# A nanobody against ParE, change by change

The surface this nanobody covers on ParE, a plasmid stabilization system protein from Bacteroidota, is built from helices and a neighboring strand. Leucine and isoleucine side chains form a hydrophobic patch, with acidic and basic residues alongside.

Target sequence: MKTYLSELAESQLLDLLDYLIYKWGVKVRDNFLTKLDLKIKQISKHPYSCPESKEFGNLFKCVVTKQTTFFYRVDKEQEEIEIITVFDTRRDPENRNLVE

Starting nanobody: EVQLVESGGGLVEAGGSLRLSCVASGLTFSILGVAWFRQVPGQEREFVSHIFRYLTITYYADSVKGRFTISRDNAKNAMYLQMNELKPDDTAVYYCAASRRLVSNVHRIAPYDFWGQGTQVTVSS

Folding the sequences together gives this model.
């Protein structure tokens, strides 16, 4: 299935990537992107491989790292996956329960 | 700071194939997405395709879906556009563009910070 980012998810990831470079450098940013890409490949091939979200109806919750989780929806008729939002406890500690 | 160099344009008969290449140099660690646009004289640049540098997410204009394939080789700082089943309507100058942003609105020119000089693709009938 084709996967794309919402405008919100793009903004959240951009902020996170900038923060990772600032705090720990390019290697940490690149390692995170590698892990994120593995999860994107996983759901593109197996759209229902992540559990349904308790927090948001009609979304699936995919854990990337212990700090980062994203939520996505599946449009089976269009064969599309949209990543709706991305949470990271390093950027927004208030959302820590959403990442667990 | 970032330079983009396109290659692979040329003249091809309708139904033929071409492969465009775009190689980036300079401060390339800041690039998060790369795209192809095309332009016919007297018209605005038209979105063709986009790929994120580190994510397996691709976008295509409806007019090229199923015929064009974008790919990347991050070790070479390169992006490629495989163009199959070419039509006369595909005749244009093709531009490589790069963005420092993860942009969902990929068809707009504003998010792209760096542009190449373009390569001519001409499809004869």
């Amino acid at each position: 299935m084709k996967t794309y980012l919402s405008e919100l998810a793009e903004s959240q990831l951009l902020d996170l990537l900038d923060y990772l470079i600032y705090k720990w450098g390019v290697k940490v940013r690149d390692n995170f992107l590698t892990k994120l890409d593995l999860k994107i490949k996983q759901i593109s091939k197996h759209p229902y491989s992540c559990p349904e979200s308790k927090e948001f109806g009609n979304l699936f919750k995919c854990v990337v790292t212990k700090q980062t989780t994203f939520f996505y929806r599946v449009d089976k008729e269009q064969e599309e996956i949209e990543i709706i939002t991305v949470f990271d406890t390093r950027r927004d500690p208030e959302n820590r329960n959403l990442v667990e | 700071e970032v330079q983009l160099v396109e290659s692979g344009g040329g003249l091809v008969e309708a139904g033929g194939s071409l492969r465009l290449s775009c190689v980036a140099s300079g401060l390339t660690f800041s690039i998060l997405g790369v795209a192809w646009f095309r332009q016919v004289p007297g018209q605005e640049r038209e979105f063709v395709s986009h790929i994120f540098r580190y994510l397996t997410i691709t976008y295509y204009a409806d007019s090229v879906k199923g015929r064009f394939t974008i790919s990347r080789d991050n070790a070479k700082n390169a992006m490629y556009l495989q163009m199959n089943e070419l039509k006369p309507d595909d005749t244009a100058v093709y531009y490589c563009a790069a963005s420092r942003r993860l942009v969902s609105n990929v068809h707009r020119i504003a998010p792209y910070d760096f542009w190449g000089q373009g390569t001519q693709v001409t499809v004869s009938s």

All structures and binding outcomes here come from a computer model, and none has been measured. Numbering is sequential along each chain and follows no antibody scheme.

At the start, the binder's CDR2 loop covers target L5, L33, L36 and I40, CDR3 lies against target E10, L13, L14 and L17, and CDR1 reaches target R29. Each mutant is made from, and compared with, the best design so far, called the template. Residues belong to the binder unless marked as the target's.

## The polar rim and CDR3

What happens when F29P, T56Q and V103H are made together?

Prediction: The mutant ranks worse than the starting design. In the template, the backbones of F29 and V103 hydrogen-bond to target R29 and E10 respectively, while T56 bonds to target D37 and rests against target K41. The mutant cannot be placed reliably. Proline may distort CDR1, or glutamine may be too long for threonine's bond, but the effects cannot be separated.

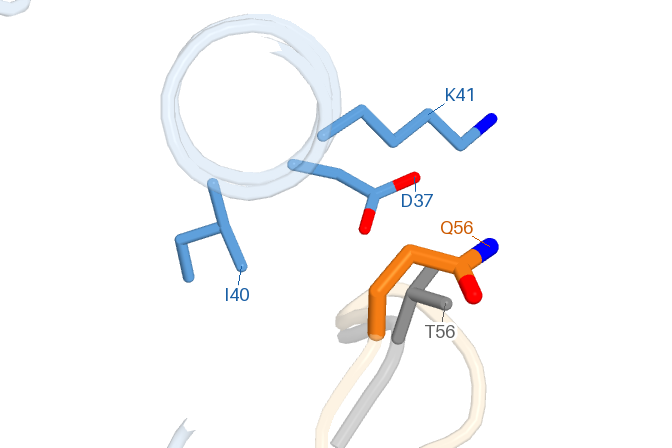
T56Q is shown near target D37, I40 and K41, with the old side chain gray, the new one orange and target residues blue. Here and below, any dashes link polar atoms that lie close in one sampled model; the description keeps to bonds found in a majority of the models.

How does V106S, in CDR3, fare?

Prediction: It comes out ahead and becomes the template. Neither valine nor serine keeps a steady hold on ParE here, so the contacts do not explain the gain.

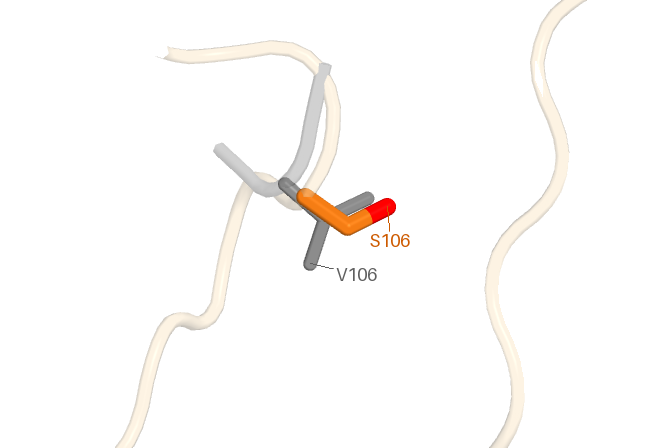
V106S is shown with no target residue near enough to draw.

## The hydrophobic patch and its edges

What follows from combining L32F, F52H and L102S?

Prediction: This mutant is far inferior by the score. L32 lies against target R29, F52 against target L5, and L102 against target E10, L13 and L14. After the changes, no dependable binding arrangement emerges. More polar side chains probably suit these leucines poorly, although the added bulk at 32 could also matter.

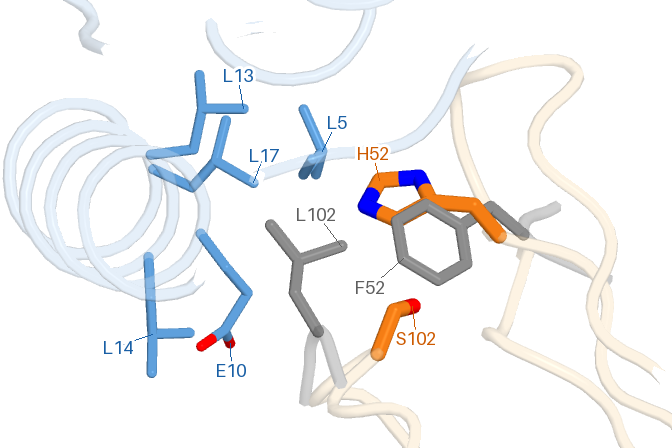
L102S and F52H are laid onto the template's pose beside target L5, E10, L13, L14 and L17.

Where does the CDR2 pair L55S and Y59W rank?

Prediction: It falls far behind. The template sets L55 against target L33, L36 and D37, and Y59 against target Y4, whereas the mutant's position is uncertain. Serine may leave the helix poorly covered, and tryptophan may fit badly by the strand. Either could be responsible.

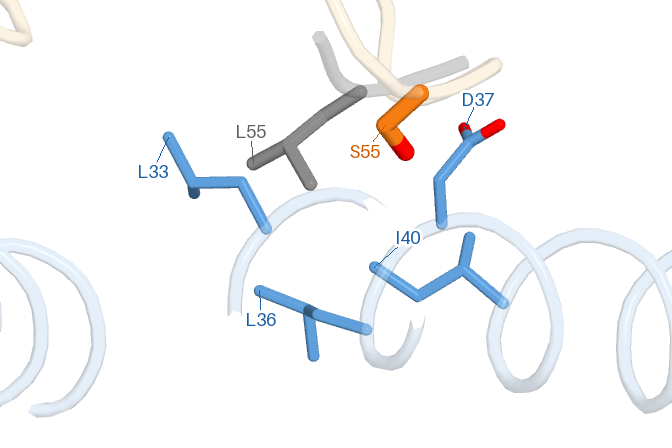
L55S is shown with target L33, L36, D37 and I40.

What do R100K, R101G and L102F do in CDR3?

Prediction: Together they rank better, and all are carried forward. R100 has no lasting contact and R101 only grazes target L14, as both replacements do. F102 keeps leucine's contacts with target E10, L13 and L14 and extends to target L17. Elsewhere, S104 gains a backbone hydrogen bond to target E10, and L55 loses touch with target L33. The broad ring plausibly covers the helix more fully, but this mutant does not isolate its contribution.

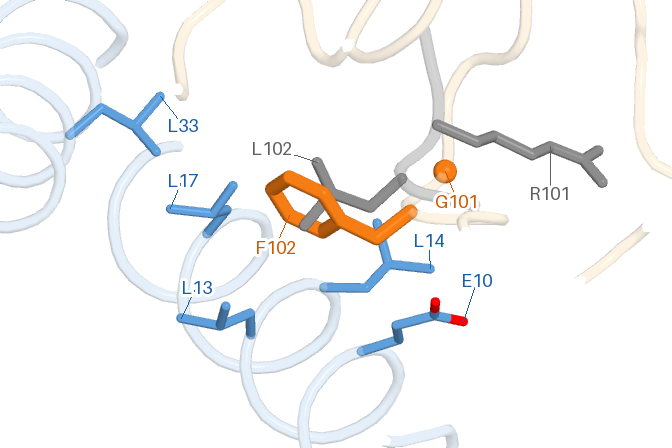
L102F and R101G appear beside target E10, L13, L14, L17 and L33.

What is the effect of L32R, in CDR1?

Prediction: The mutant ranks far worse. L32 now rests on target L17, and with arginine the model finds no convincing complex. A long, charged side chain is probably hard to accommodate beside the target's leucines.

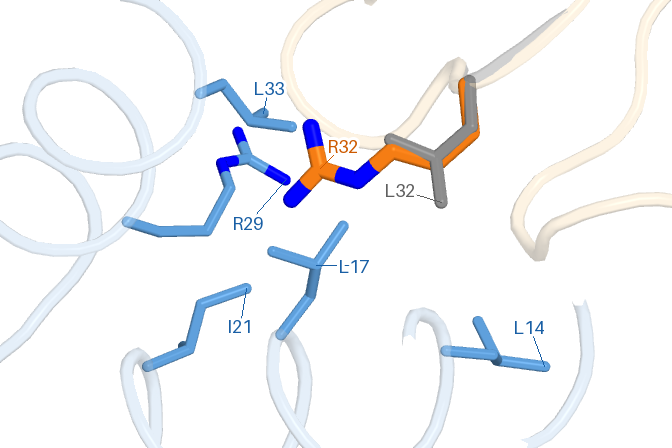
L32R is overlaid on the template's pose near target L14, L17, I21, R29 and L33.

How does Y59S with V103I compare?

Prediction: It is inferior by the score. Y59 leans on target Y4 and V103 brushes target E10, but neither replacement holds a contact. L32 also parts from target L17. Lost aromatic packing is a plausible cause, though V103I may contribute.

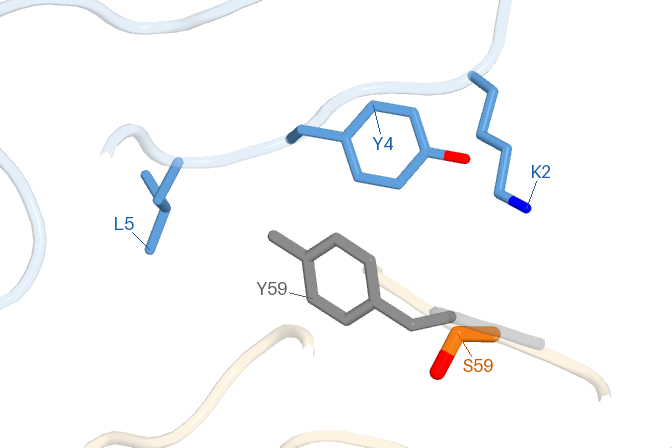
Y59S is shown beside target K2, Y4 and L5.

What comes of Y54R, L55Y and F102V together?

Prediction: The mutant comes out far behind. In the template, Y54 meets target L33, L55 meets target L36, D37 and I40, and F102 spans target E10, L13, L14 and L17. No trustworthy placement remains. New charge, extra bulk and a shorter side chain could each disturb this largely nonpolar fit.

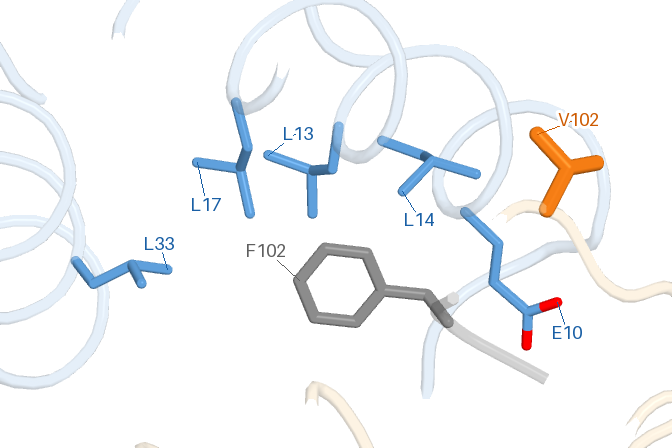
F102V is laid onto the template's pose with target E10, L13, L14, L17 and L33.

## The strand and the helices beside it

What does F52S do on its own?

Prediction: It ranks far worse. F52, in CDR2, contacts target L5, and the serine mutant has no well-defined position on ParE. This alone cannot tell us whether losing the ring or introducing a polar hydroxyl is the trouble.

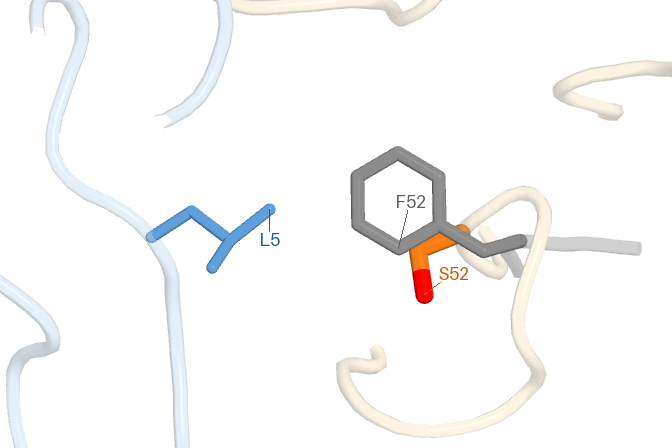
F52S is superimposed on the template's pose next to target L5.

How do Y59F and F102M fare as a pair?

Prediction: The pair is far inferior by the score. Y59 touches target Y4 and F102 covers the helix around target L13 and L14, but the mutant's contacts cannot be assigned. Both changes look mild, yet one removes a hydroxyl and the other trades a rigid ring for a flexible chain. Either loss might matter.

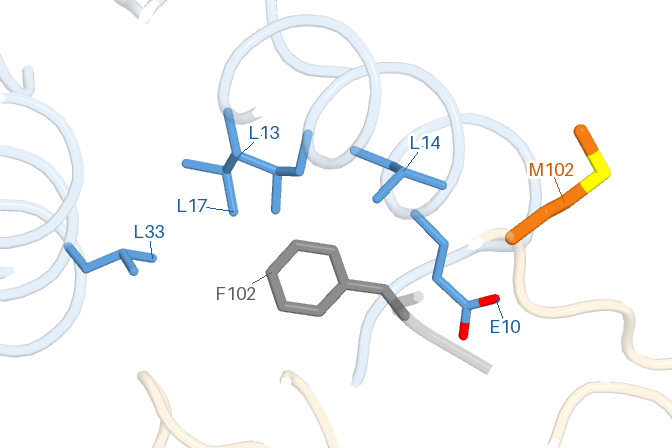
F102M is placed on the template's pose among target E10, L13, L14, L17 and L33.

Where does L55V with N105D land?

Prediction: It lands far behind the template. L55 fits against target L36, D37 and I40, while N105, in CDR3, skims target E7. The mutant yields no reliable complex. Valine may be too short to reach the helix, and aspartate may be repelled by the target's glutamate.

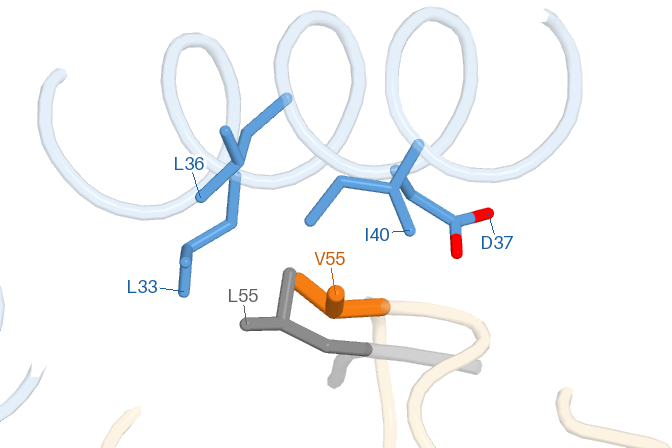
L55V is shown facing target L33, L36, D37 and I40.

What is the result of I57S, in CDR2?

Prediction: The mutant ranks far worse. I57 bridges target T3 and L5 on the strand and target I40 on a helix. With serine, the model cannot settle on a placement, which suggests that this junction needs nonpolar bulk.

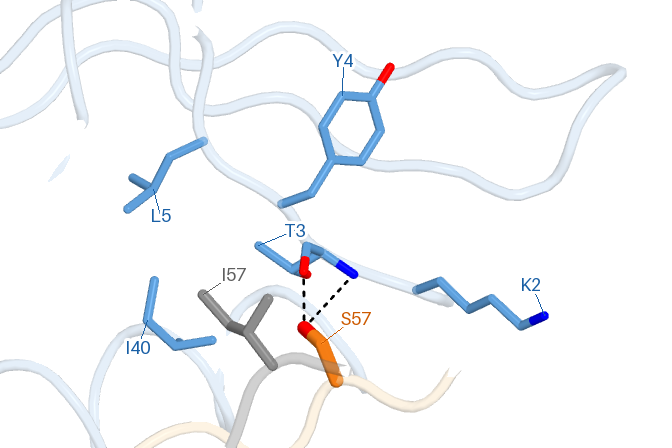
I57S appears with target K2, T3, Y4, L5 and I40.

## CDR1 and the flank of CDR3

How does L32I compare with the template?

Prediction: It comes out behind. Leucine contacts target L17, whereas isoleucine lies against target R29. L55 regains target L33, but S104 loses its backbone hydrogen bond to target E10. Since the two side chains share size and hydrophobicity, their different branching probably shifts the fit.

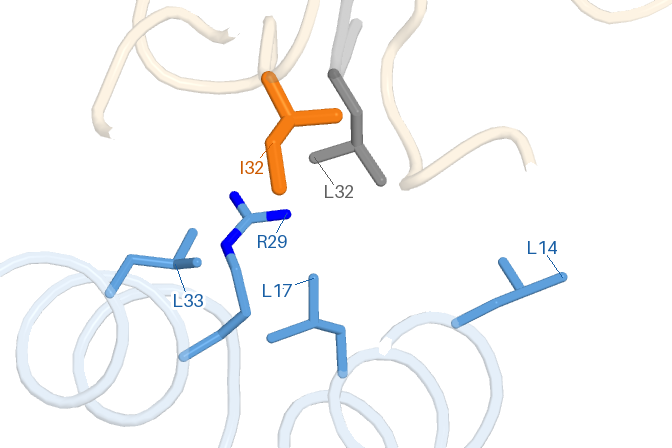
L32I is shown among target L14, L17, R29 and L33.

What happens with H107R, in CDR3?

Prediction: It ranks about level, and the template is kept. Neither side chain engages ParE consistently, which fits the lack of an effect.

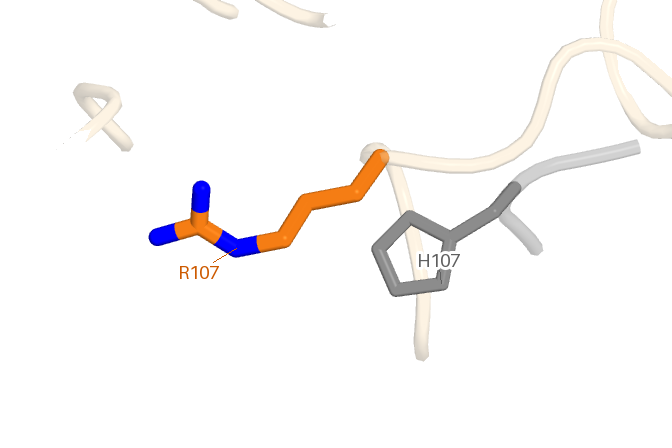
H107R is shown with no target residue within drawing range.

## CDR2 and CDR3 around the target's strands

What does F52S do when paired with F102L?

Prediction: The mutant is far inferior by the score. F52 meets target L5 and F102 meets target E10, L13, L14 and L17, but the new complex is too uncertain to read. F52S alone already ranks far worse, so this says little about leucine at 102.

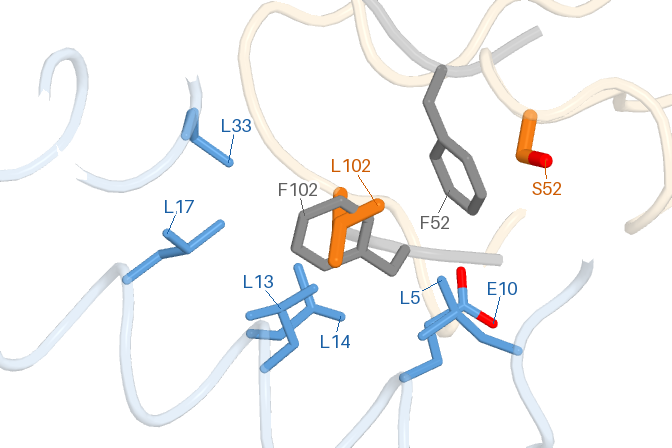
F102L and F52S are shown with target L5, E10, L13, L14, L17 and L33.

How does Y59L fare alone?

Prediction: It comes out far behind. Y59 lies against target Y4, and with leucine no credible placement is found. A flat ring may suit the target's tyrosine better than a branched chain. Ring loss is unlikely to be the whole explanation, because the mutant containing Y59S suffers less.

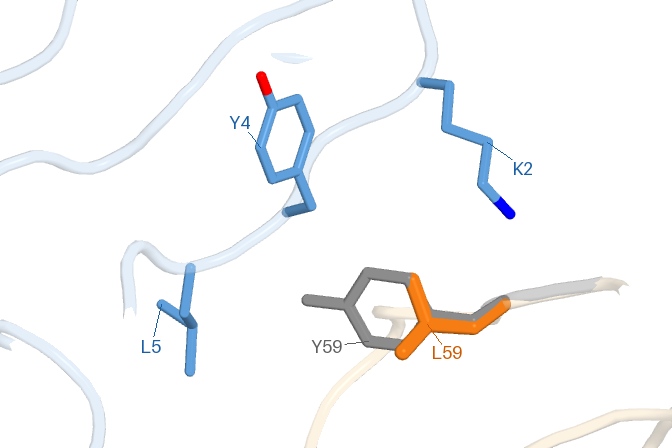
Y59L is laid onto the template's pose beside target K2, Y4 and L5.

What follows from F52A together with I109G?

Prediction: This mutant is superior by the score and becomes the template. A52 gives up phenylalanine's contact with target L5, position 109 in CDR3 has no stable contact before or after, and L55 picks up target L33. The ring at 52 is therefore dispensable, at least alongside G109. Alanine may be tolerated where polar serine is not, or glycine may let CDR3 rearrange to compensate. The contacts do not decide between these readings.

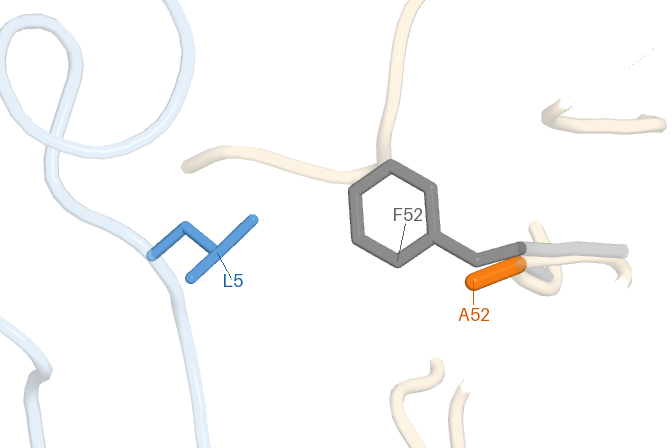
F52A is shown next to target L5.

What is the effect of N105K, in CDR3?

Prediction: It ranks better and is kept. N105 only brushes target Y4, L5 and E82, whereas K105 forms a salt bridge with target E80. Framework residue K65 also pairs with that glutamate, and F29 gains packing against target I21 and R29, although S104 loses a hydrogen bond to target E10. Lysine's reach and positive charge seem to suit this acidic edge.

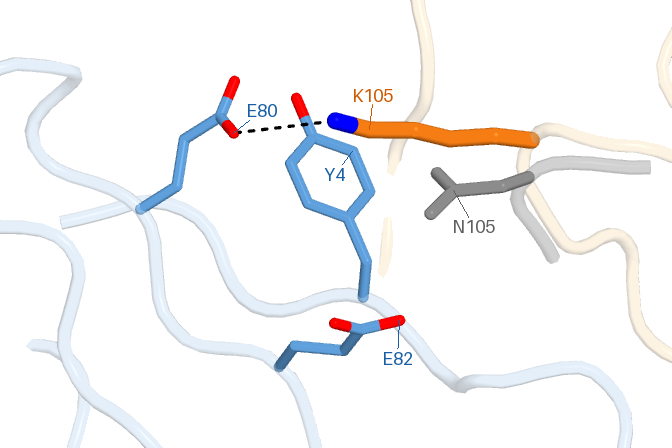
N105K appears with target Y4, E80 and E82.

## The whole interface

The best design overall carries F52A, R100K, R101G, L102F, N105K, V106S and I109G. It ranks far better than the start, and its interface is predicted with confidence.

Final sequence: EVQLVESGGGLVEAGGSLRLSCVASGLTFSILGVAWFRQVPGQEREFVSHIARYLTITYYADSVKGRFTISRDNAKNAMYLQMNELKPDDTAVYYCAASKGFVSKSHRGAPYDFWGQGTQVTVSS

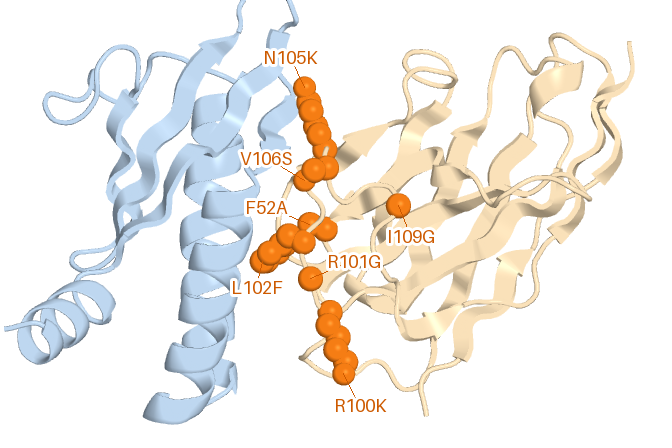
The final complex is shown with the target pale blue, the binder pale orange and side chains that differ from the start as orange spheres.

The predictions favor a closely fitted hydrophobic center. F102 covers target L5, E10, L13, L14 and L17, L55 covers target L33, L36, D37 and I40, and I57 joins target L5 to I40. Around them, L32 meets target L17, and aromatic rings extend the packing: F29 on target I21, V26 and R29, Y54 on target L33, and Y59 on target Y4. Single changes support leucine at 32, isoleucine at 57 and tyrosine at 59, while the evidence at 29, 54, 55 and 102 comes from combinations.

At the rim, the predictions favor partners for the target's acids. Small hydroxyl side chains, T56 and S106, hydrogen-bond to target D37 and E7 respectively, and K65 and K105 pair with target E80.

They disfavor arginine or altered branching at 32, serine at 57, leucine at 59, and combinations that shrink 55 or 102. At 52, serine ranks poorly, and alanine is supported only in company with G109.